# Interface mutations in a minibinder against an integron cassette protein

## The starting design and its site

The starting design was a 66-residue minibinder directed at a bacterial target, the integron cassette protein VCH-CASS1 chain domain-containing protein.

Target sequence: MALTVKDVNILSQYISGVMARADHHAGNVEEIALALAGAILWRKDDTNIKVMAHGADTKNVLWVTINGERYAFSYNHSSEKIEMRKGNIQGNTIHEFDNSTPLSKLVEIFKGL

Starting binder: MTDMEKATYKISKVLKYFVKKLAKKYGKKHTQEVLDDVLYPMVFKANPHVGRIMKKELNEYLKSLN

This is the structural model for those sequences.
């Protein structure tokens, strides 16, 4: 899978947004966000990554396509976790991530996608 | 400098924020292990040149922290 300049810049923008939110609420995602950045770069297919604002709650949603399937990542202030959803932002949360998530589990999840 | 190299330095600068927070919370040894065992292998699989730049930037940054 070819990594493009646009993809790296878009991921940079998303991670900056996660950083700003984590600063305000001391979120429990510093370790897992670092690992997720790597996993997304590793597994994204040829479809460009997108960042979109979602509704009035000002959440940024990262859209990644892996093996032809769309996934959405967003930070949930209430749970202090990054949520992963399949298909669309209103779909089921299939995984949640925070610093308590074993990094080996994150790797296993992305390897299987 | 190529556009990919510029983009890689930009994302590396953003990732330094997380490296600093992780080092502060869990220590530099743990942070180095996460970089070496998780981040760098995944990024190298995506693009070895991106991986080499990111590894140099983040390792130097982590070493510079108190």
């Amino acid at each position: 899978m070819a990594l493009t300049v646009k993809d790296v810049n878009i991921l940079s923008q998303y991670i900056s947004g996660v950083m700003a939110r984590a600063d305000h609420h001391a979120g429990n995602v510093e370790e897992i966000a670092l690992a997720l950045a790597g996993a997304i770069l590793w597994r994204k297919d040829d479809t460009n990554i997108k960042v979109m604002a979602h509704g009035a709650d000002t959440k940024n949603v990262l859209w990644v396509t892996i093996n032809g399937e769309r996934y959405a990542f967003s930070y949930n202030h209430s749970s202090e976790k990054i949520e992963m959803r399949k298909g669309n932002i209103q779909g089921n949360t299939i995984h949640e991530f925070d610093n308590s998530t074993p990094l080996s589990k994150l790797v296993e999840i992305f390897k299987g996608l | 400098m190529t556009d990919m190299e510029k983009a890689t330095y930009k994302i590396s600068k953003v990732l330094k924020y997380f490296v600093k927070k992780l080092a502060k919370k869990y220590g530099k040894k743990h942070t180095q292990e996460v970089l070496d065992d998780v981040l760098y292998p995944m990024v190298f699989k995506a693009n070895p040149h991106v991986g080499r730049i990111m590894k140099k930037e983040l390792n130097e940054y982590l070493k510079s922290l108190n």

All structures and mutational effects described here were computed from models of the interface, not measured.

Two binder helices lay against a largely helical site. Helix 1 ran from Met4, on target Val5 and Val8, to Lys21 and Lys25, which formed salt bridges with target Asp23 and Glu30. Helix 2 ran from His30, hydrogen-bonded to target Glu31, to Met42 and Lys45 on target Trp42. Each mutant was built from, and compared with, the best design so far, termed the reference. Residues belong to the binder unless marked as the target's.

## The central face and its polar border

L35F enlarged a helix 2 leucine that only grazed target Leu34. The mutation was predicted to impair binding. No reliable binding arrangement emerged, leaving the cause unclear.

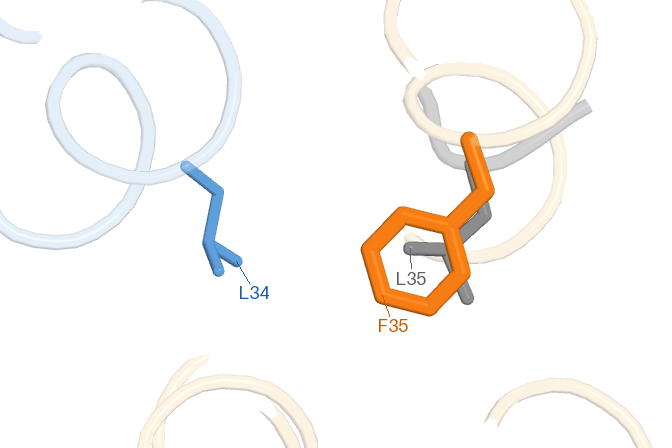
L35F beside target Leu34, with the old side chain in gray, the new one in orange and the target in blue. Only one of the repeated predictions is pictured each time, with dashes for its possible hydrogen bonds; some don't hold up in repeat predictions, and the text doesn't count them.

V14W put tryptophan in place of a helix 1 valine resting on target Ile15 and Ser16. Predicted affinity fell. The binder could not be placed with confidence; possibly the indole was too large to fit against the target helix.

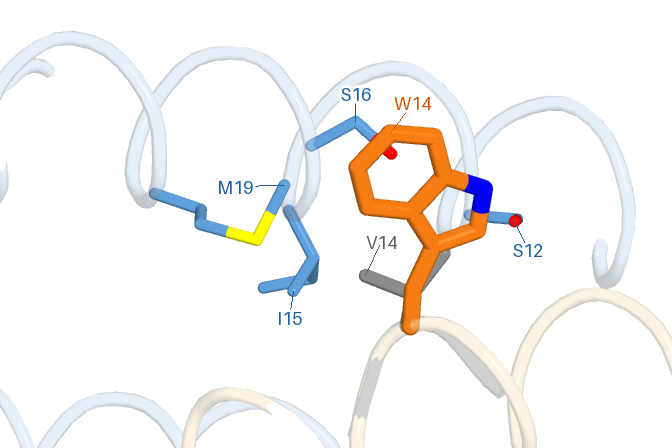
V14W laid onto the reference pose, with target Ser12, Ile15, Ser16 and Met19.

Y17H and H30F were made together. Tyr17 had touched target Met19 and hydrogen-bonded to target Asp23, while His30 had bonded to target Glu31. The pair was computed to be unfavorable, and the complex was poorly defined. Phenylalanine cannot replace histidine's side-chain hydrogen bond, but either mutation could have been responsible.

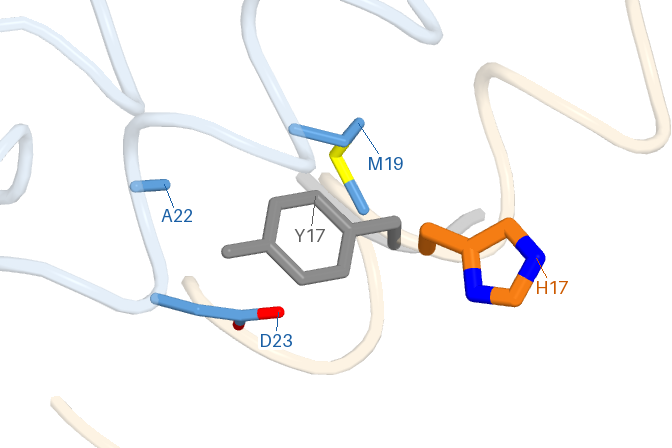
Y17H with target Met19, Ala22 and Asp23.

V38I lengthened a helix 2 side chain lying against target Leu103. It was predicted to be tolerated, with essentially no change, and was not kept. Ile38 also reached target Ala35, apparently to little effect.

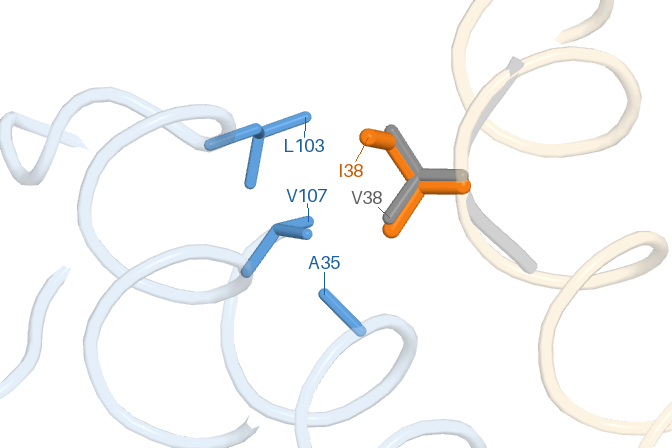
V38I with target Ala35, Leu103 and Val107.

F18I removed a helix 1 aromatic ring that contacted target Ile15, Val18, Met19, Glu30 and Ala33. Predicted affinity rose sharply, and this mutant replaced the starting design as the reference. Ile18 met target Met19, Glu30 and Leu34, and Leu22 gained contact with target Glu30. Although the ring had touched more of the target, its bulk may have kept the helix from settling.

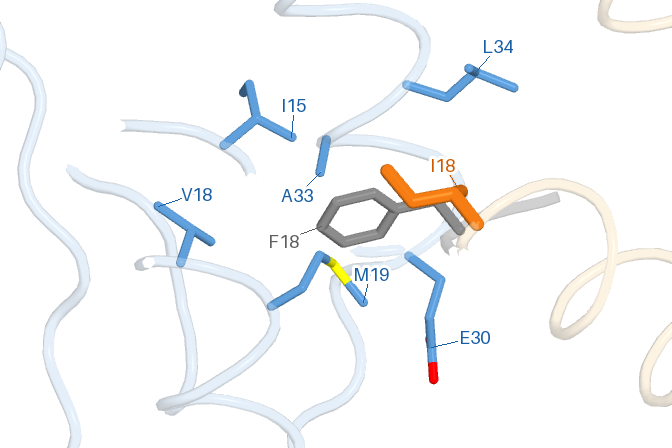
F18I among target Ile15, Val18, Met19, Glu30, Ala33 and Leu34.

K25D with V34P replaced the lysine paired with target Glu30 and a valine touching target Leu103. The combination was expected to hurt considerably. Asp25 set a negative charge near target Glu30, Pro34 lay against target Glu31 and Leu34, and contacts shifted along helix 2. Both charge repulsion and distortion of the helix by proline were plausible causes.

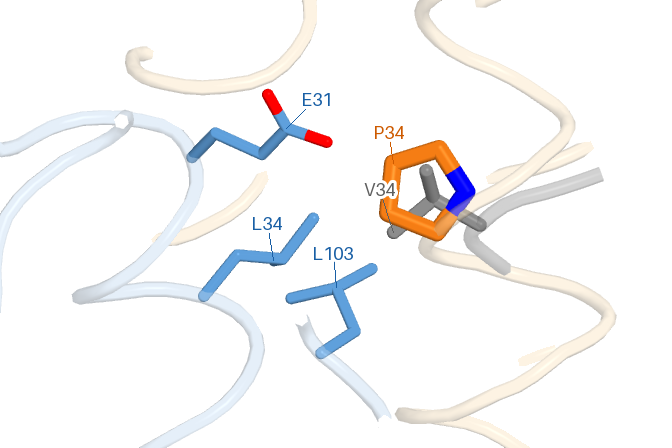
V34P with target Glu31, Leu34 and Leu103.

K21F exchanged a lysine that leaned on target Met19 and formed a salt bridge with target Asp23. It was predicted to be highly damaging. Phe21 contacted target His25 and Ala26 instead, and Val14 lost target Ser16. The new ring contacts probably could not compensate for the missing charge pair.

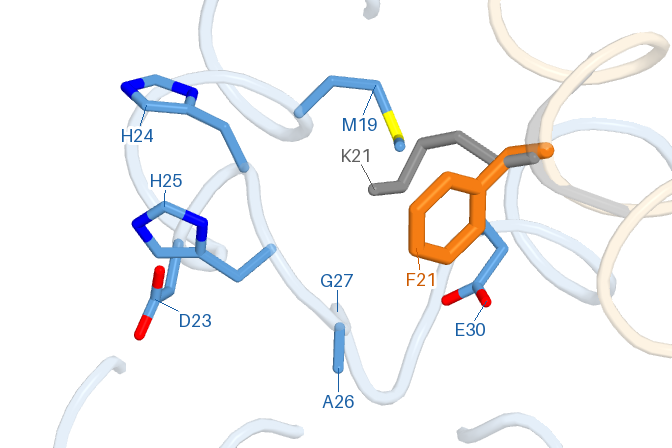
K21F with target Met19, Asp23, His24, His25, Ala26, Gly27 and Glu30.

L35Y introduced tyrosine where leucine made marginal contact with target Leu34. Predicted affinity fell steeply, and no dependable pose was found. Together with L35F, this suggested that position 35 accommodated aromatic rings poorly.

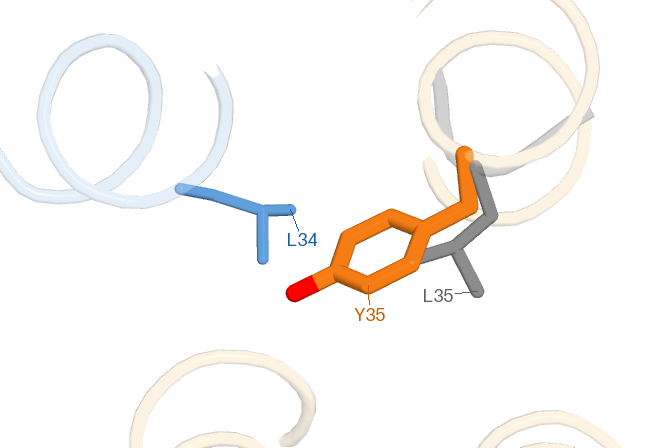
L35Y superimposed on the reference pose, beside target Leu34.

## The target's N-terminal patch and the Leu34 surface

M4N placed a short amide near the start of helix 1, where methionine spanned target Leu3, Thr4, Val5 and Val8. The change was computed to be strongly unfavorable. The binder's position became uncertain, perhaps because asparagine could not cover this mostly nonpolar patch.

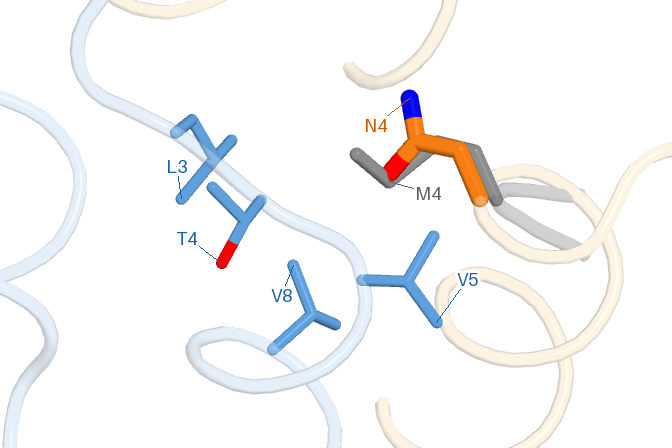
M4N laid onto the reference pose, with target Leu3, Thr4, Val5 and Val8.

A46F and N47L altered the end of helix 2 and the following loop, where Ala46 sat on target Leu41 and Asn47 brushed target Leu3. They were predicted to impair binding severely. No trustworthy complex resulted; crowding by Phe46 was possible, but could not be separated from the loop change.

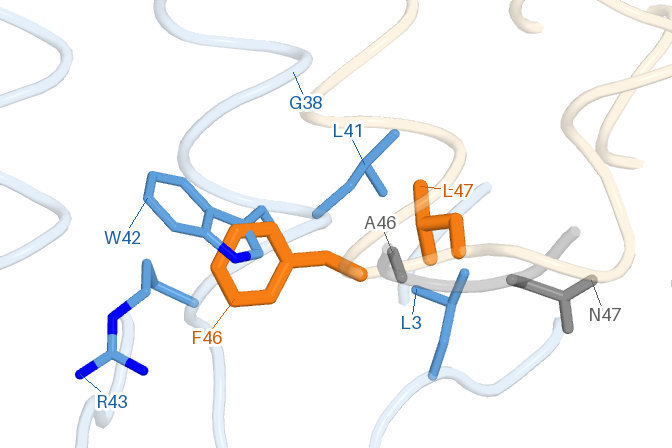
A46F and N47L on the reference pose, with target Leu3, Gly38, Leu41, Trp42 and Arg43.

L22F and L39Y made two leucines aromatic. Leu22 had contacted target Glu30 and Glu31, and Leu39 target Leu34. This mutant was expected to hurt binding substantially. Phe22 retained only target Glu31, whereas Tyr39 added target Gly38. Lys21 gained a salt bridge to target Glu30, but Lys25 and Ile18 lost that partner, and His30 lost its hydrogen bond to target Glu31. The added bulk may have displaced these neighbors.

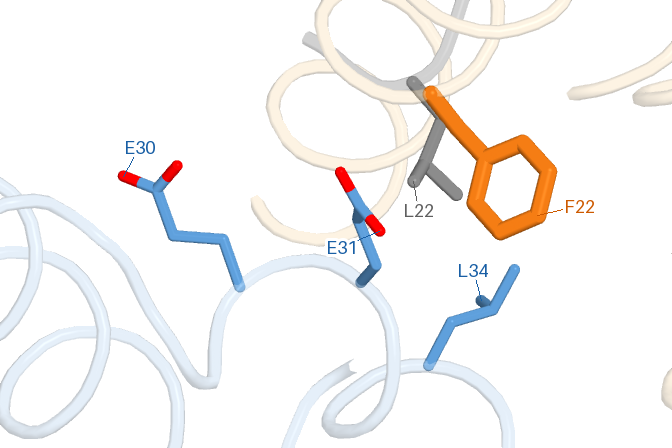
L22F with target Glu30, Glu31 and Leu34.

M4F substituted a ring for the methionine covering target Leu3, Thr4, Val5 and Val8. A large fall in predicted affinity followed, with no well-defined pose. Since asparagine had also fared badly, methionine's shape and flexibility seemed to matter beyond hydrophobicity alone.

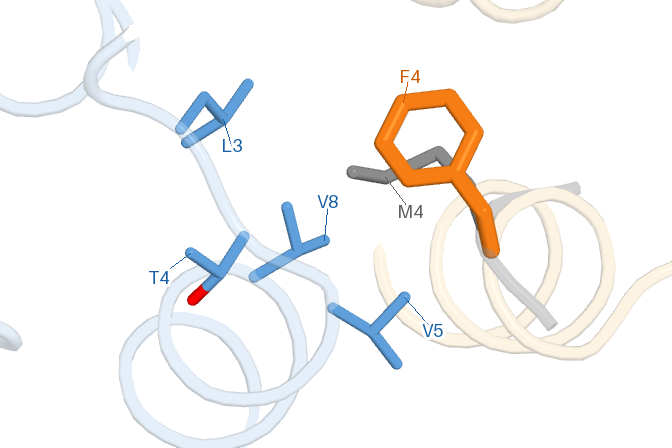
M4F overlaid on the reference pose, with target Leu3, Thr4, Val5 and Val8.

M4I changed the same methionine, alongside V43M at a valine lightly touching target Gly38 and Leu41. The pair was predicted to be very damaging, and the binding geometry was unresolved. A poor fit of branched isoleucine would agree with the earlier position 4 mutants, although Met43 may have contributed.

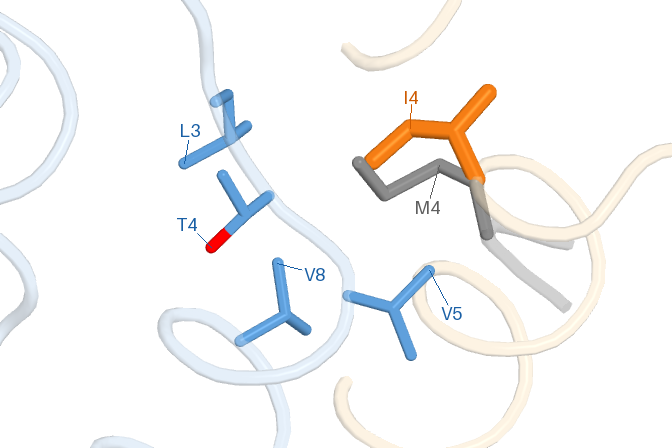
M4I with target Leu3, Thr4, Val5 and Val8.

## Helix 1 and the acidic rim

I11L and I18A changed two isoleucines, the first against target Val8, Leu11 and Ser12, the second against target Met19, Glu30 and Leu34. Together they were predicted to improve binding, and both entered the reference. Binder Leu11 kept the same partners and added a backbone hydrogen bond to target Ser12, while Ala18 retained target Met19 and Leu34. Tyr17, Val19 and Val38 gained packing against target Asp23, Leu34 and Ala35, respectively. Closer seating around a smaller residue 18 would fit the F18I result, but neither mutation was tested alone.

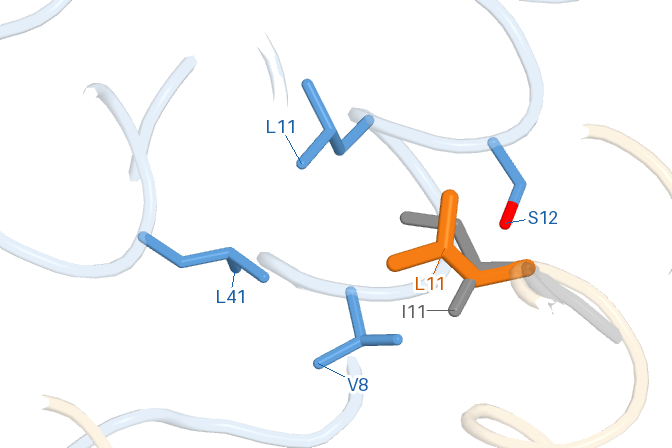
I11L with target Val8, Leu11, Ser12 and Leu41.

A18E and L39V replaced the alanine on target Met19 and Leu34 and shortened a leucine that also met target Leu34. The computed effect was markedly unfavorable. Glu18 contacted target Met19 and Glu30, and Val39 still reached target Leu34, but Val19, Val34 and Val38 lost contacts. Placing an acid beside target Glu30 was a likely cost, possibly compounded by looser packing at position 39.

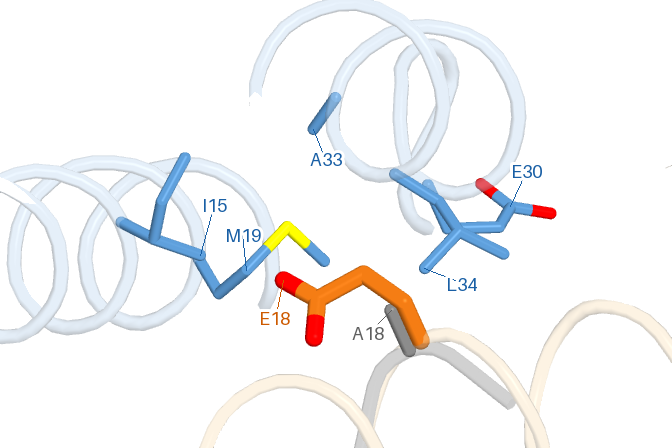
A18E with target Ile15, Met19, Glu30, Ala33 and Leu34.

M4Y and K21E altered the methionine on the target's N-terminal patch and the lysine bridging to target Asp23. Predicted affinity dropped far below that of the reference. Tyr4 touched only target Thr4 and Val5, Glu21 lay against target Glu30, and Tyr17 lost its hold on target Asp23. Poorer nonpolar coverage and the reversed charge could each have contributed.

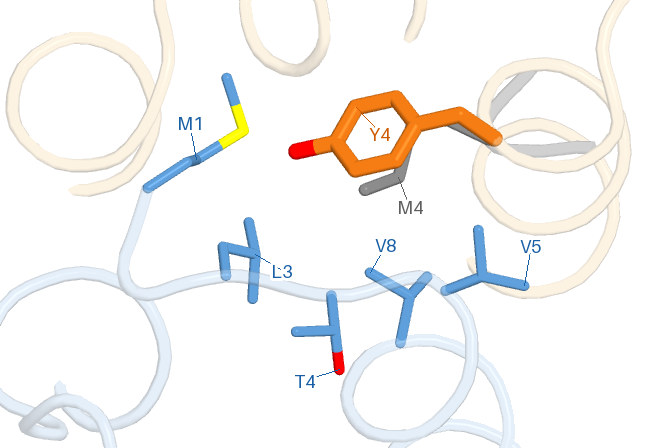
M4Y with target Met1, Leu3, Thr4, Val5 and Val8.

Y26R replaced a tyrosine at the end of helix 1 that scarcely reached target Asn99. The mutation was expected to help and was carried forward. Arg26 formed a salt bridge with target Glu31, suggesting that a long cationic side chain suited this acidic edge.

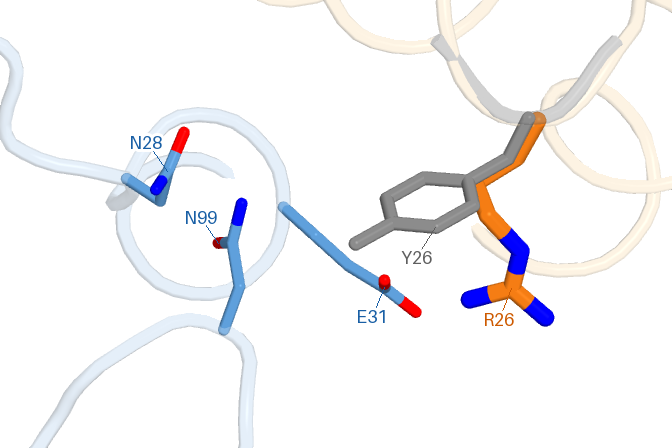
Y26R with target Asn28, Glu31 and Asn99.

K10I removed a charge that skimmed target Asn9 and Ser12. It was computed to be about neutral, so the reference stood. Ile10 made the same glancing contacts, consistent with a peripheral position.

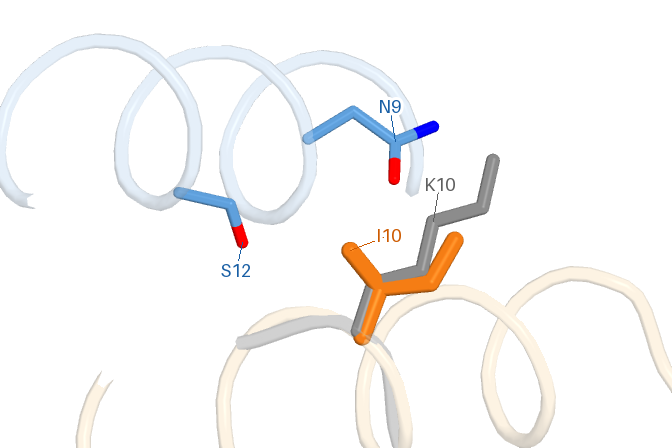
K10I with target Asn9 and Ser12.

## The complete interface

The best design carried I11L, F18A and Y26R relative to the start. Its interface was modelled with confidence, and its predicted binding was far better than that of the starting design.

Final binder: MTDMEKATYKLSKVLKYAVKKLAKKRGKKHTQEVLDDVLYPMVFKANPHVGRIMKKELNEYLKSLN

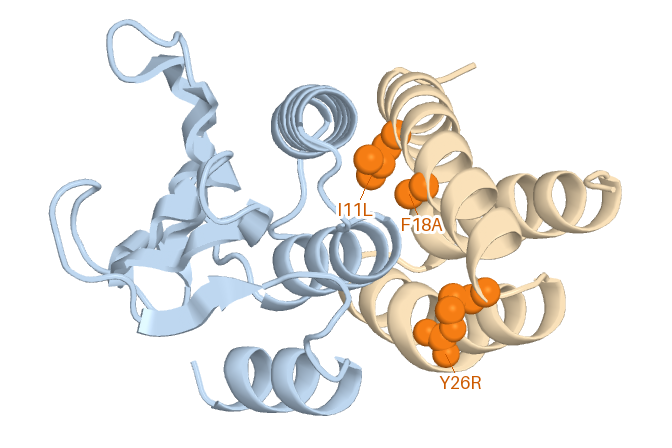
The final complex, with the target in pale blue, the binder in pale orange and the I11L, F18A and Y26R side chains as orange spheres.

The predictions favored a mostly aliphatic face bordered by positive charge. On helix 1, this meant flexible Met4 on the target's N-terminal patch, Leu11 and compact Val14 along the adjoining target helix, and a nonpolar residue smaller than phenylalanine at position 18. On helix 2, valine or isoleucine served at position 38, while Leu39, Met42 and Ala46 covered the target surface from Leu34 to Trp42. Target Asp23, Glu30 and Glu31 were best matched by cationic Lys21, Lys25 and Arg26, with hydrogen bonds from Tyr17 and His30.

The models disfavored every tested replacement of Met4, as well as aromatic residues at positions 14, 21 and 35. On the less direct evidence of double mutants, they also argued against acids at 18, 21 or 25, proline within helix 2, and rings at 22, 39 or 46.